Target, dihydrofolate reductase from Thermotogota: MRKIIIAAVTVNGYLSHSETESSHWTSKADKRFFREATSGGRGVIIVGRKTYETIPGGLPGRQMVVLTTQPKCFPNTPGVVFRSDPVEIILTDMEAKGYTESWIAGGRQVYTLFLRKGYVDEIYLTVEPVLFDRGIPFLSELAQDTPLSLISQRLLDDQTVLLHYRTPFSGG

Starting design, a 79-residue minibinder: GPPTLHEFWFFYMYEVGDADPATDRRVSRALRRRLRRLARRDPVAARALRALERFVRSGDDADRHEFIALLAALVRRYG

Backbone model:
């Protein structure tokens, strides 16, 4: 199963203005890319509780896993499962269910967790043509520098760049 | 069956403006009918209906974002 970070950042590396702000601020081109990348039922979307709380009950037509220490605090929600298990157990369960892709869709703590554990094969990074004065950075501390290999780059629109990287963990 | 409020939210978050204009108009008409029914009993639905009309007229992202926030609140109330 491919383990893929999908993220949109400002030119200066922010995900959002605050932990409670949704990704609504990103370009239409980023929204289209996200929709197309996560469509077709081959993938599971993995998010943290704070990111989940910025959307109303999941993403229609998509399977979502919400990482939380308190899974019992959430109501039964179609297409959404709440898990407190180790990430290794979650990934094994999703592979056993026949998912070929896991889309790690944020926020900062979830991106950092998966990178620190080496459970990321690829990164899709949308760079939005804006600078935020302040906000939530893409990552917390990784414990060490992590070199990436550029797979491709393209314009999603006249102003918005998509970067596709391979991590050193790919194939492991 | 007819689209759920959650499916309408997804459309305005991820799809509006990418479909042809006739599809956008058809979706807005269907949602307007749904919101009118809810607005008889729910002030949040009445606010959402007004926000939808503002967005339909302006096409502005700020109006879309305001509408999406109200629609998300309705999804949380009704599923």

The target site combines a loop running from Ile55 to Arg62, a helix carrying Lys28, Lys31, Arg32, Phe34 and Arg35, and a second loop around His24. Binder helix 1 spans all three, with Trp9, Phe10 and Tyr14 meeting at target Leu59. Binder helix 4 reaches target His24 and Pro56. All structures and outcomes here are computed, with designs ranked by their predicted interfaces rather than by experiment.

## Variant 1

D18E, D61H and R76M alter three charged binder residues. Asp18 forms a salt bridge with target Arg35, Asp61 grazes Lys28, and Arg76 lies against Pro56 while hydrogen-bonding to the Glu53 and Ile55 backbone.

The variant ranks far worse than the start and has no reliable pose. Methionine cannot donate arginine's hydrogen bonds, which may contribute.

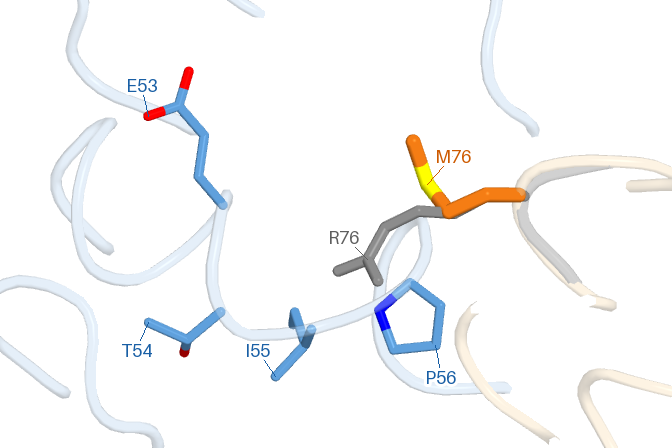
R76M overlaid on the starting pose near target Glu53 to Pro56, with the old side chain gray, the new one orange and target residues blue. The close-ups each come from a single predicted structure, whose polar contacts are dashed; the description keeps to bonds found in a majority of the models.

## Variant 2

D61E lengthens the acid near target Lys28, while V75L and R76S change neighbors that both touch target Pro56.

The combination is predicted to be very damaging, leaving placement uncertain. Leucine may crowd the proline, and serine is probably too short to replace arginine.

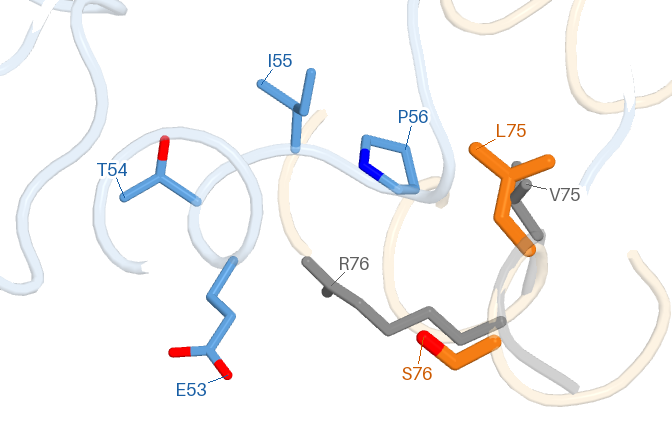
R76S and V75L overlaid on the starting pose beside target Glu53 to Pro56.

## Variant 3

H6N replaces a histidine that hydrogen-bonds to the target backbone at Pro56 and Gly58. Y14F removes the hydroxyl from a ring lying against target Lys31, Phe34 and Leu59.

This variant ranks better and becomes the best design so far. Asn6 keeps both backbone bonds and Phe14 keeps the tyrosine's contacts, though binder Arg76 loses its bond to Ile55. Phenylalanine may suit these largely nonpolar surroundings, but the contacts do not explain the gain.

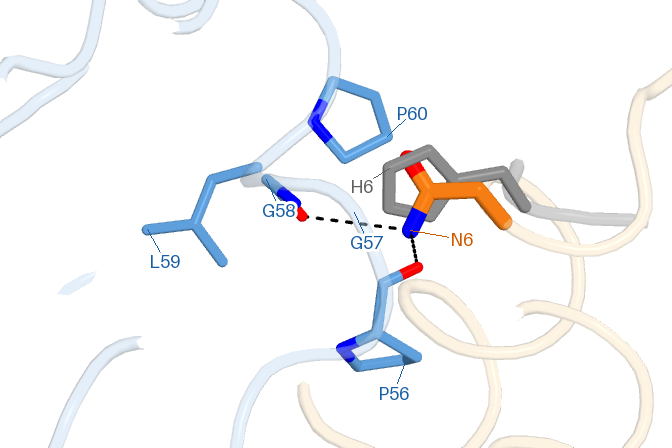
H6N beside the target loop from Pro56 to Pro60.

## Variant 4

N6H restores the histidine by target Gly58, and E7Q neutralizes a residue touching Pro60. F10M replaces the ring that contacts target Arg35, Leu59, Pro60 and Arg62.

The ranking falls sharply, and no dependable pose emerges. The starting design accommodates His6, so suspicion falls on the other mutations, especially the loss of Phe10's broad, flat surface.

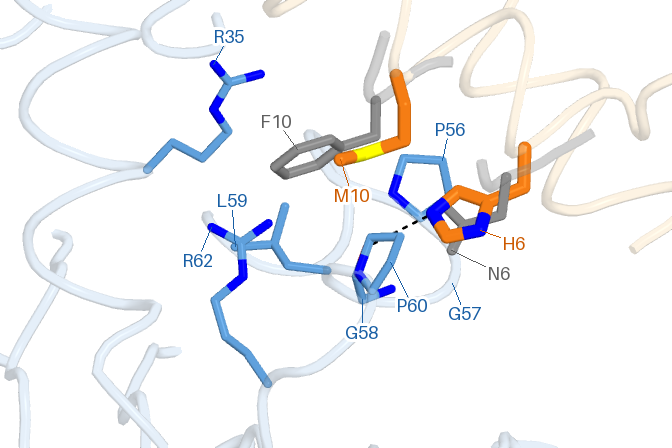
N6H and F10M near target Arg35, Pro56 to Pro60, and Arg62.

## Variant 5

N6Q and E7L change two residues resting on target Pro60. E15G removes a side chain that lies against target Arg35.

Together they are predicted to be strongly damaging. Gln6 bonds to the backbone of Gly57 and Gly58, Leu7 still touches Pro60, and Gly15 hardly reaches Arg35. Binder Arg64 also loses its bond to target His24. Glycine may weaken helix 1, and removing two acids could be costly beside a basic surface.

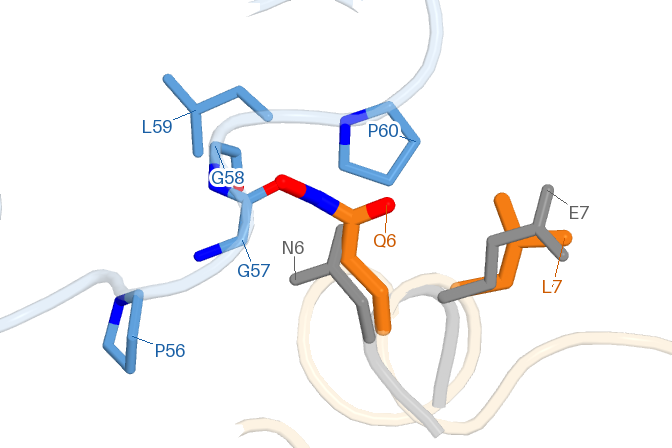
N6Q and E7L along target Pro56 to Pro60.

## Variant 6

M13Y replaces a methionine touching target His24 and Lys31, and R64Q replaces an arginine bonded to the His24 backbone. R50A and A73P change positions without consistent target contact.

The variant ranks better, and all four mutations carry forward. Tyr13 keeps the methionine's contacts and adds a hydrogen bond to the His24 backbone, while Gln64 only brushes Lys28. Binder Asn6 loses its Pro56 bond and Trp9 its Leu59 contact. Tyrosine's combination of packing and hydrogen bonding plausibly helps, though it is not tested alone.

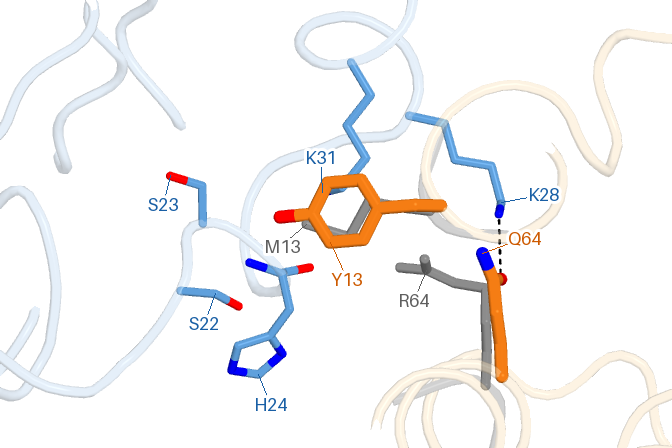
M13Y and R64Q near target Ser22 to His24, Lys28 and Lys31.

## Variant 7

F14V shrinks the residue against target Lys31, Phe34 and Leu59, and Q64T changes one at the edge of Lys28. R76K replaces an arginine that, in the best design so far, touches Pro56 and again bonds to the Ile55 backbone.

This set ranks far worse, with no trustworthy pose. Valine probably leaves the ring's space underfilled, and both valine and threonine are relatively poor helix formers.

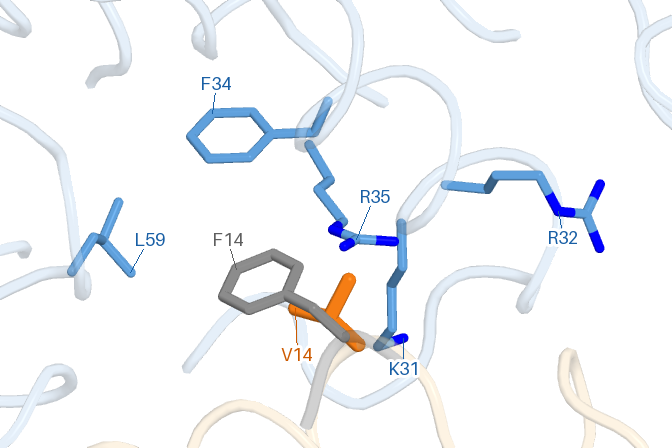
F14V among target Lys31, Arg32, Phe34, Arg35 and Leu59.

## Variant 8

W9A removes the ring on target Ile55 and Pro56, and Y13R replaces the tyrosine at His24 and Lys31. D18K reverses a charge now paired with both Arg32 and Arg35, and R76K recurs at Pro56.

The predicted damage is severe, and the binder cannot be placed reliably. Likely causes are lost nonpolar packing and new positive charges facing a basic helix.

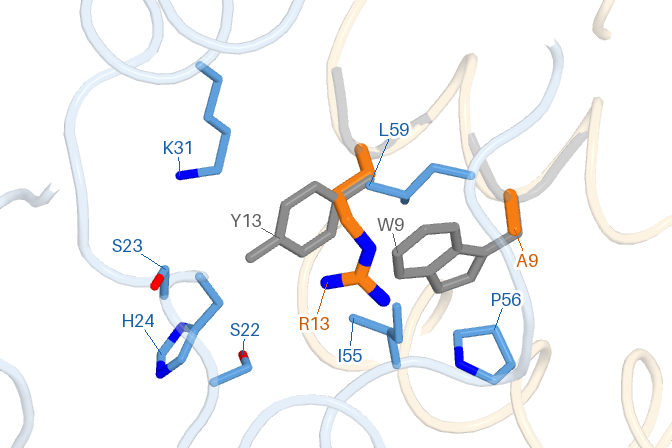
Y13R and W9A overlaid on the earlier pose near target His24, Lys31, Ile55, Pro56 and Leu59.

## Variant 9

F10H and F14I replace both phenylalanines touching target Leu59, while D61S removes the acid near Lys28.

The result ranks far worse and lacks a convincing pose. Polar histidine and branched isoleucine may cover this patch less well than two phenyl rings.

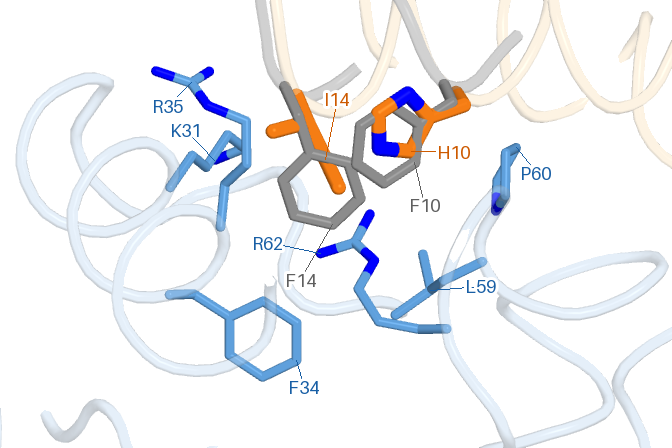
F10H and F14I around target Phe34, Leu59 and Pro60.

## Variant 10

F10Y adds a hydroxyl to the ring against target Leu59, Pro60 and Arg62, paired with F14I beside Phe34.

Again the ranking drops steeply and the pose is unresolved. Isoleucine is shared with variant 9 and could account for both results, so the hydroxyl's effect remains unknown.

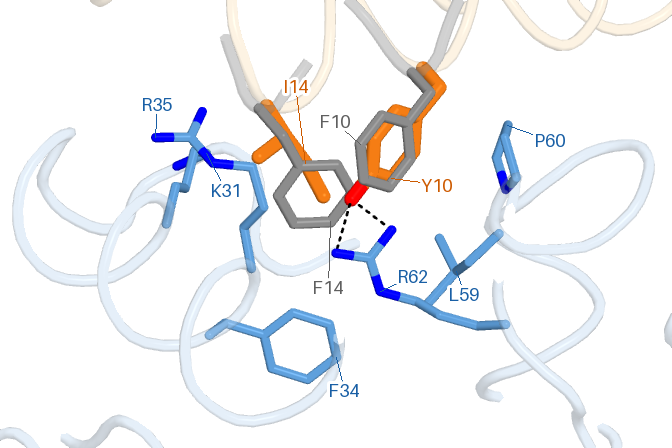
F10Y and F14I near target Phe34, Arg35, Leu59, Pro60 and Arg62.

## Variant 11

Y13M returns to methionine at target His24, D18E lengthens the acid paired with Arg32 and Arg35, and R76K changes the base beside Ile55 and Pro56.

These mutations rank worse, although a pose survives. Met13 and Lys76 keep their packing but lose the backbone hydrogen bonds, and Glu18 pairs only with Arg32. Binder Phe10 and Glu15 also lose Arg35, while Asn6 gains Gly57. Similar side chains seem to preserve the general fit without reproducing the polar geometry.

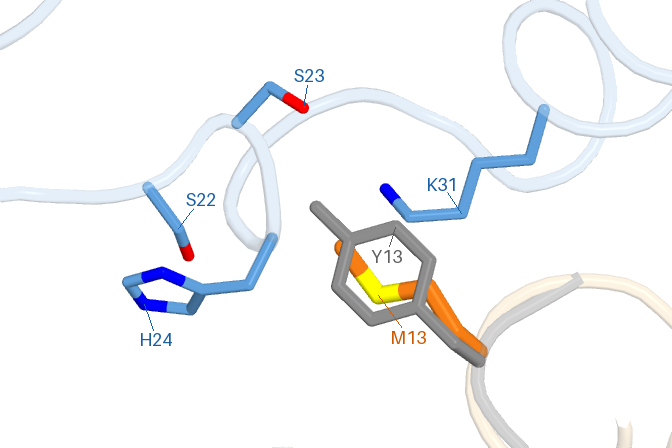
Y13M beside target Ser22 to His24 and Lys31.

## Variant 12

F10R puts a charge in the position touching target Leu59 and Arg62. Y13F removes the hydroxyl near the His24 backbone, and A72G removes a methyl group against Pro56.

This combination is predicted to be highly damaging, with no settled pose. Arg10 may be repelled by Arg62, Phe13 lacks a side-chain hydrogen-bond donor, and glycine may loosen helix 4.

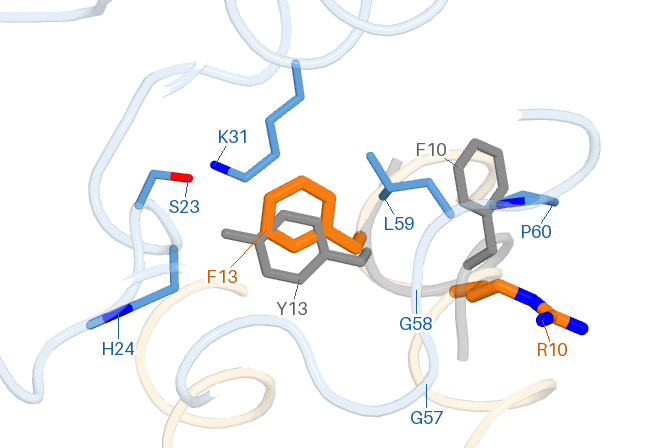
Y13F and F10R near target His24, Lys31 and Gly57 to Pro60.

## Variant 13

E7M and F10Y change residues on target Pro60, F14D replaces the ring against Phe34 and Leu59, and H65N replaces a histidine that touches and hydrogen-bonds to target His24.

The variant ranks far worse and yields no credible pose. Despite the basic residues nearby, Asp14 would put a charge against nonpolar side chains, a likely penalty.

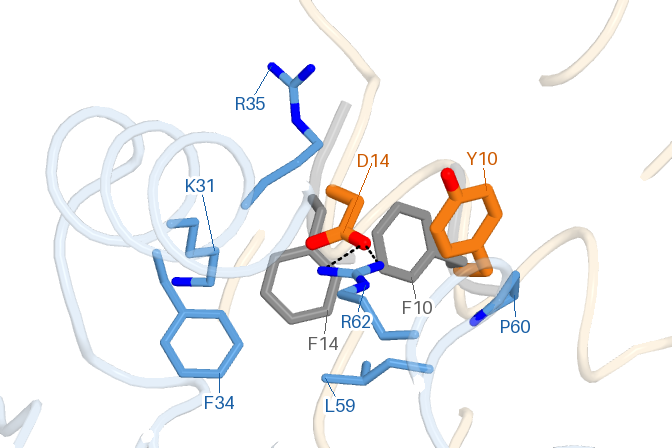
F14D and F10Y near target Lys31, Phe34, Arg35, Leu59 and Pro60.

## Variant 14

N6L replaces the amide bonded to the target Gly58 backbone. W9H and V75A shrink residues on Pro56, and F10D replaces the ring on Leu59 and Pro60.

Predicted damage is again large, with the placement in doubt. The mutations probably cost the target loop both a hydrogen bond and much of its nonpolar cover.

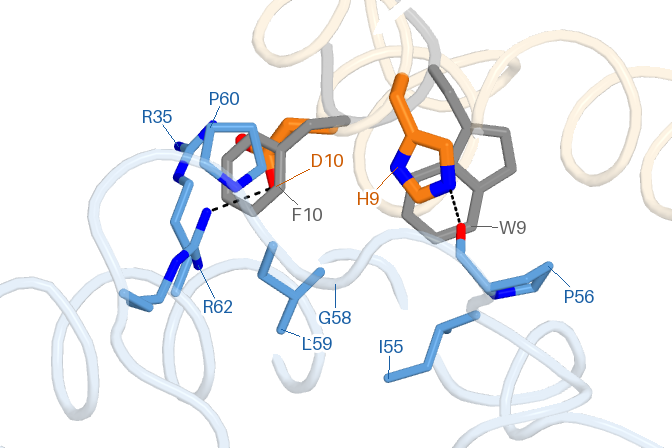
F10D and W9H near target Ile55, Pro56, Leu59, Pro60 and Arg62.

## Variant 15

G17D, D24H and A69E change binder positions in helices 1, 2 and 4, none of which contacts the target consistently.

The variant ranks better and is kept. Asp17 packs against target Lys28 and forms a salt bridge with it, and binder Asp61 now bridges to it too. Binder His24 and Glu69 make no lasting contact. Binder Phe10 and Glu15 lose Arg35, and His65 loses its hydrogen bond to target His24. Charge pairing at Lys28 is the likeliest benefit, though the mutations are not separated.

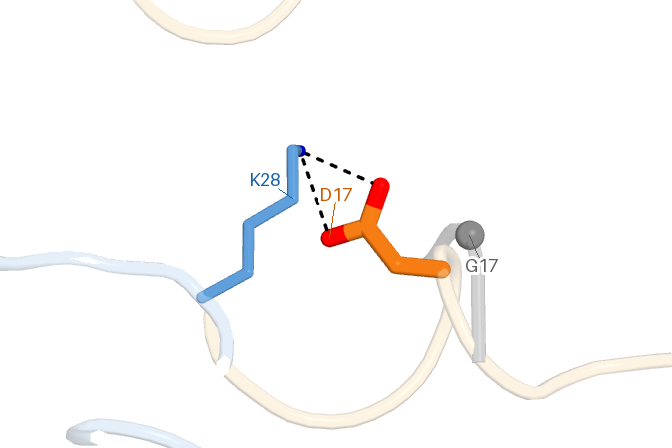
G17D beside target Lys28.

## What the target favors

The best design overall combines the mutations of variants 3, 6 and 15, and ranks far better than the start with a confidently predicted interface: GPPTLNEFWFFYYFEVDDADPATHRRVSRALRRRLRRLARRDPVAARALAALERFVRSGDDADQHEFIELLAPLVRRYG

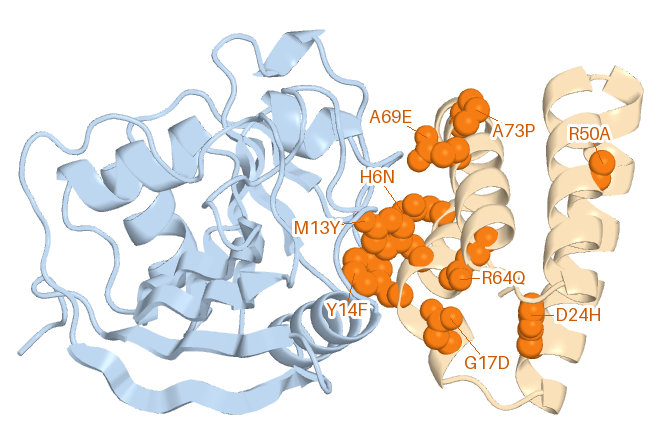
The final complex, with the target pale blue, the binder pale orange and side chains that differ from the start as orange spheres.

The predictions favor an aromatic face on binder helix 1: Trp9 on target Ile55 and Pro56, Phe10 on Leu59, Pro60 and Arg62, and Phe14 on Lys31, Phe34 and Arg35. Tyr13 adds a ring that can hydrogen-bond to the target His24 backbone, and Asn6 supplies a compact donor for Gly58.

Around this core, they favor acids facing the target's basic helix, with Asp17 and Asp61 at Lys28 and Asp18 at Arg32 and Arg35. On helix 4, binder His65 rests on target His24, while Ala72, Val75 and Arg76 cover Pro56.

Because mutations come in groups, the warnings for individual positions are inferences. The predictions disfavor replacing Phe10, losing the rings at 9 or 14, placing positive charge at 13 or 18, introducing glycine into the contacting helices, and disturbing the side chains around target Pro56.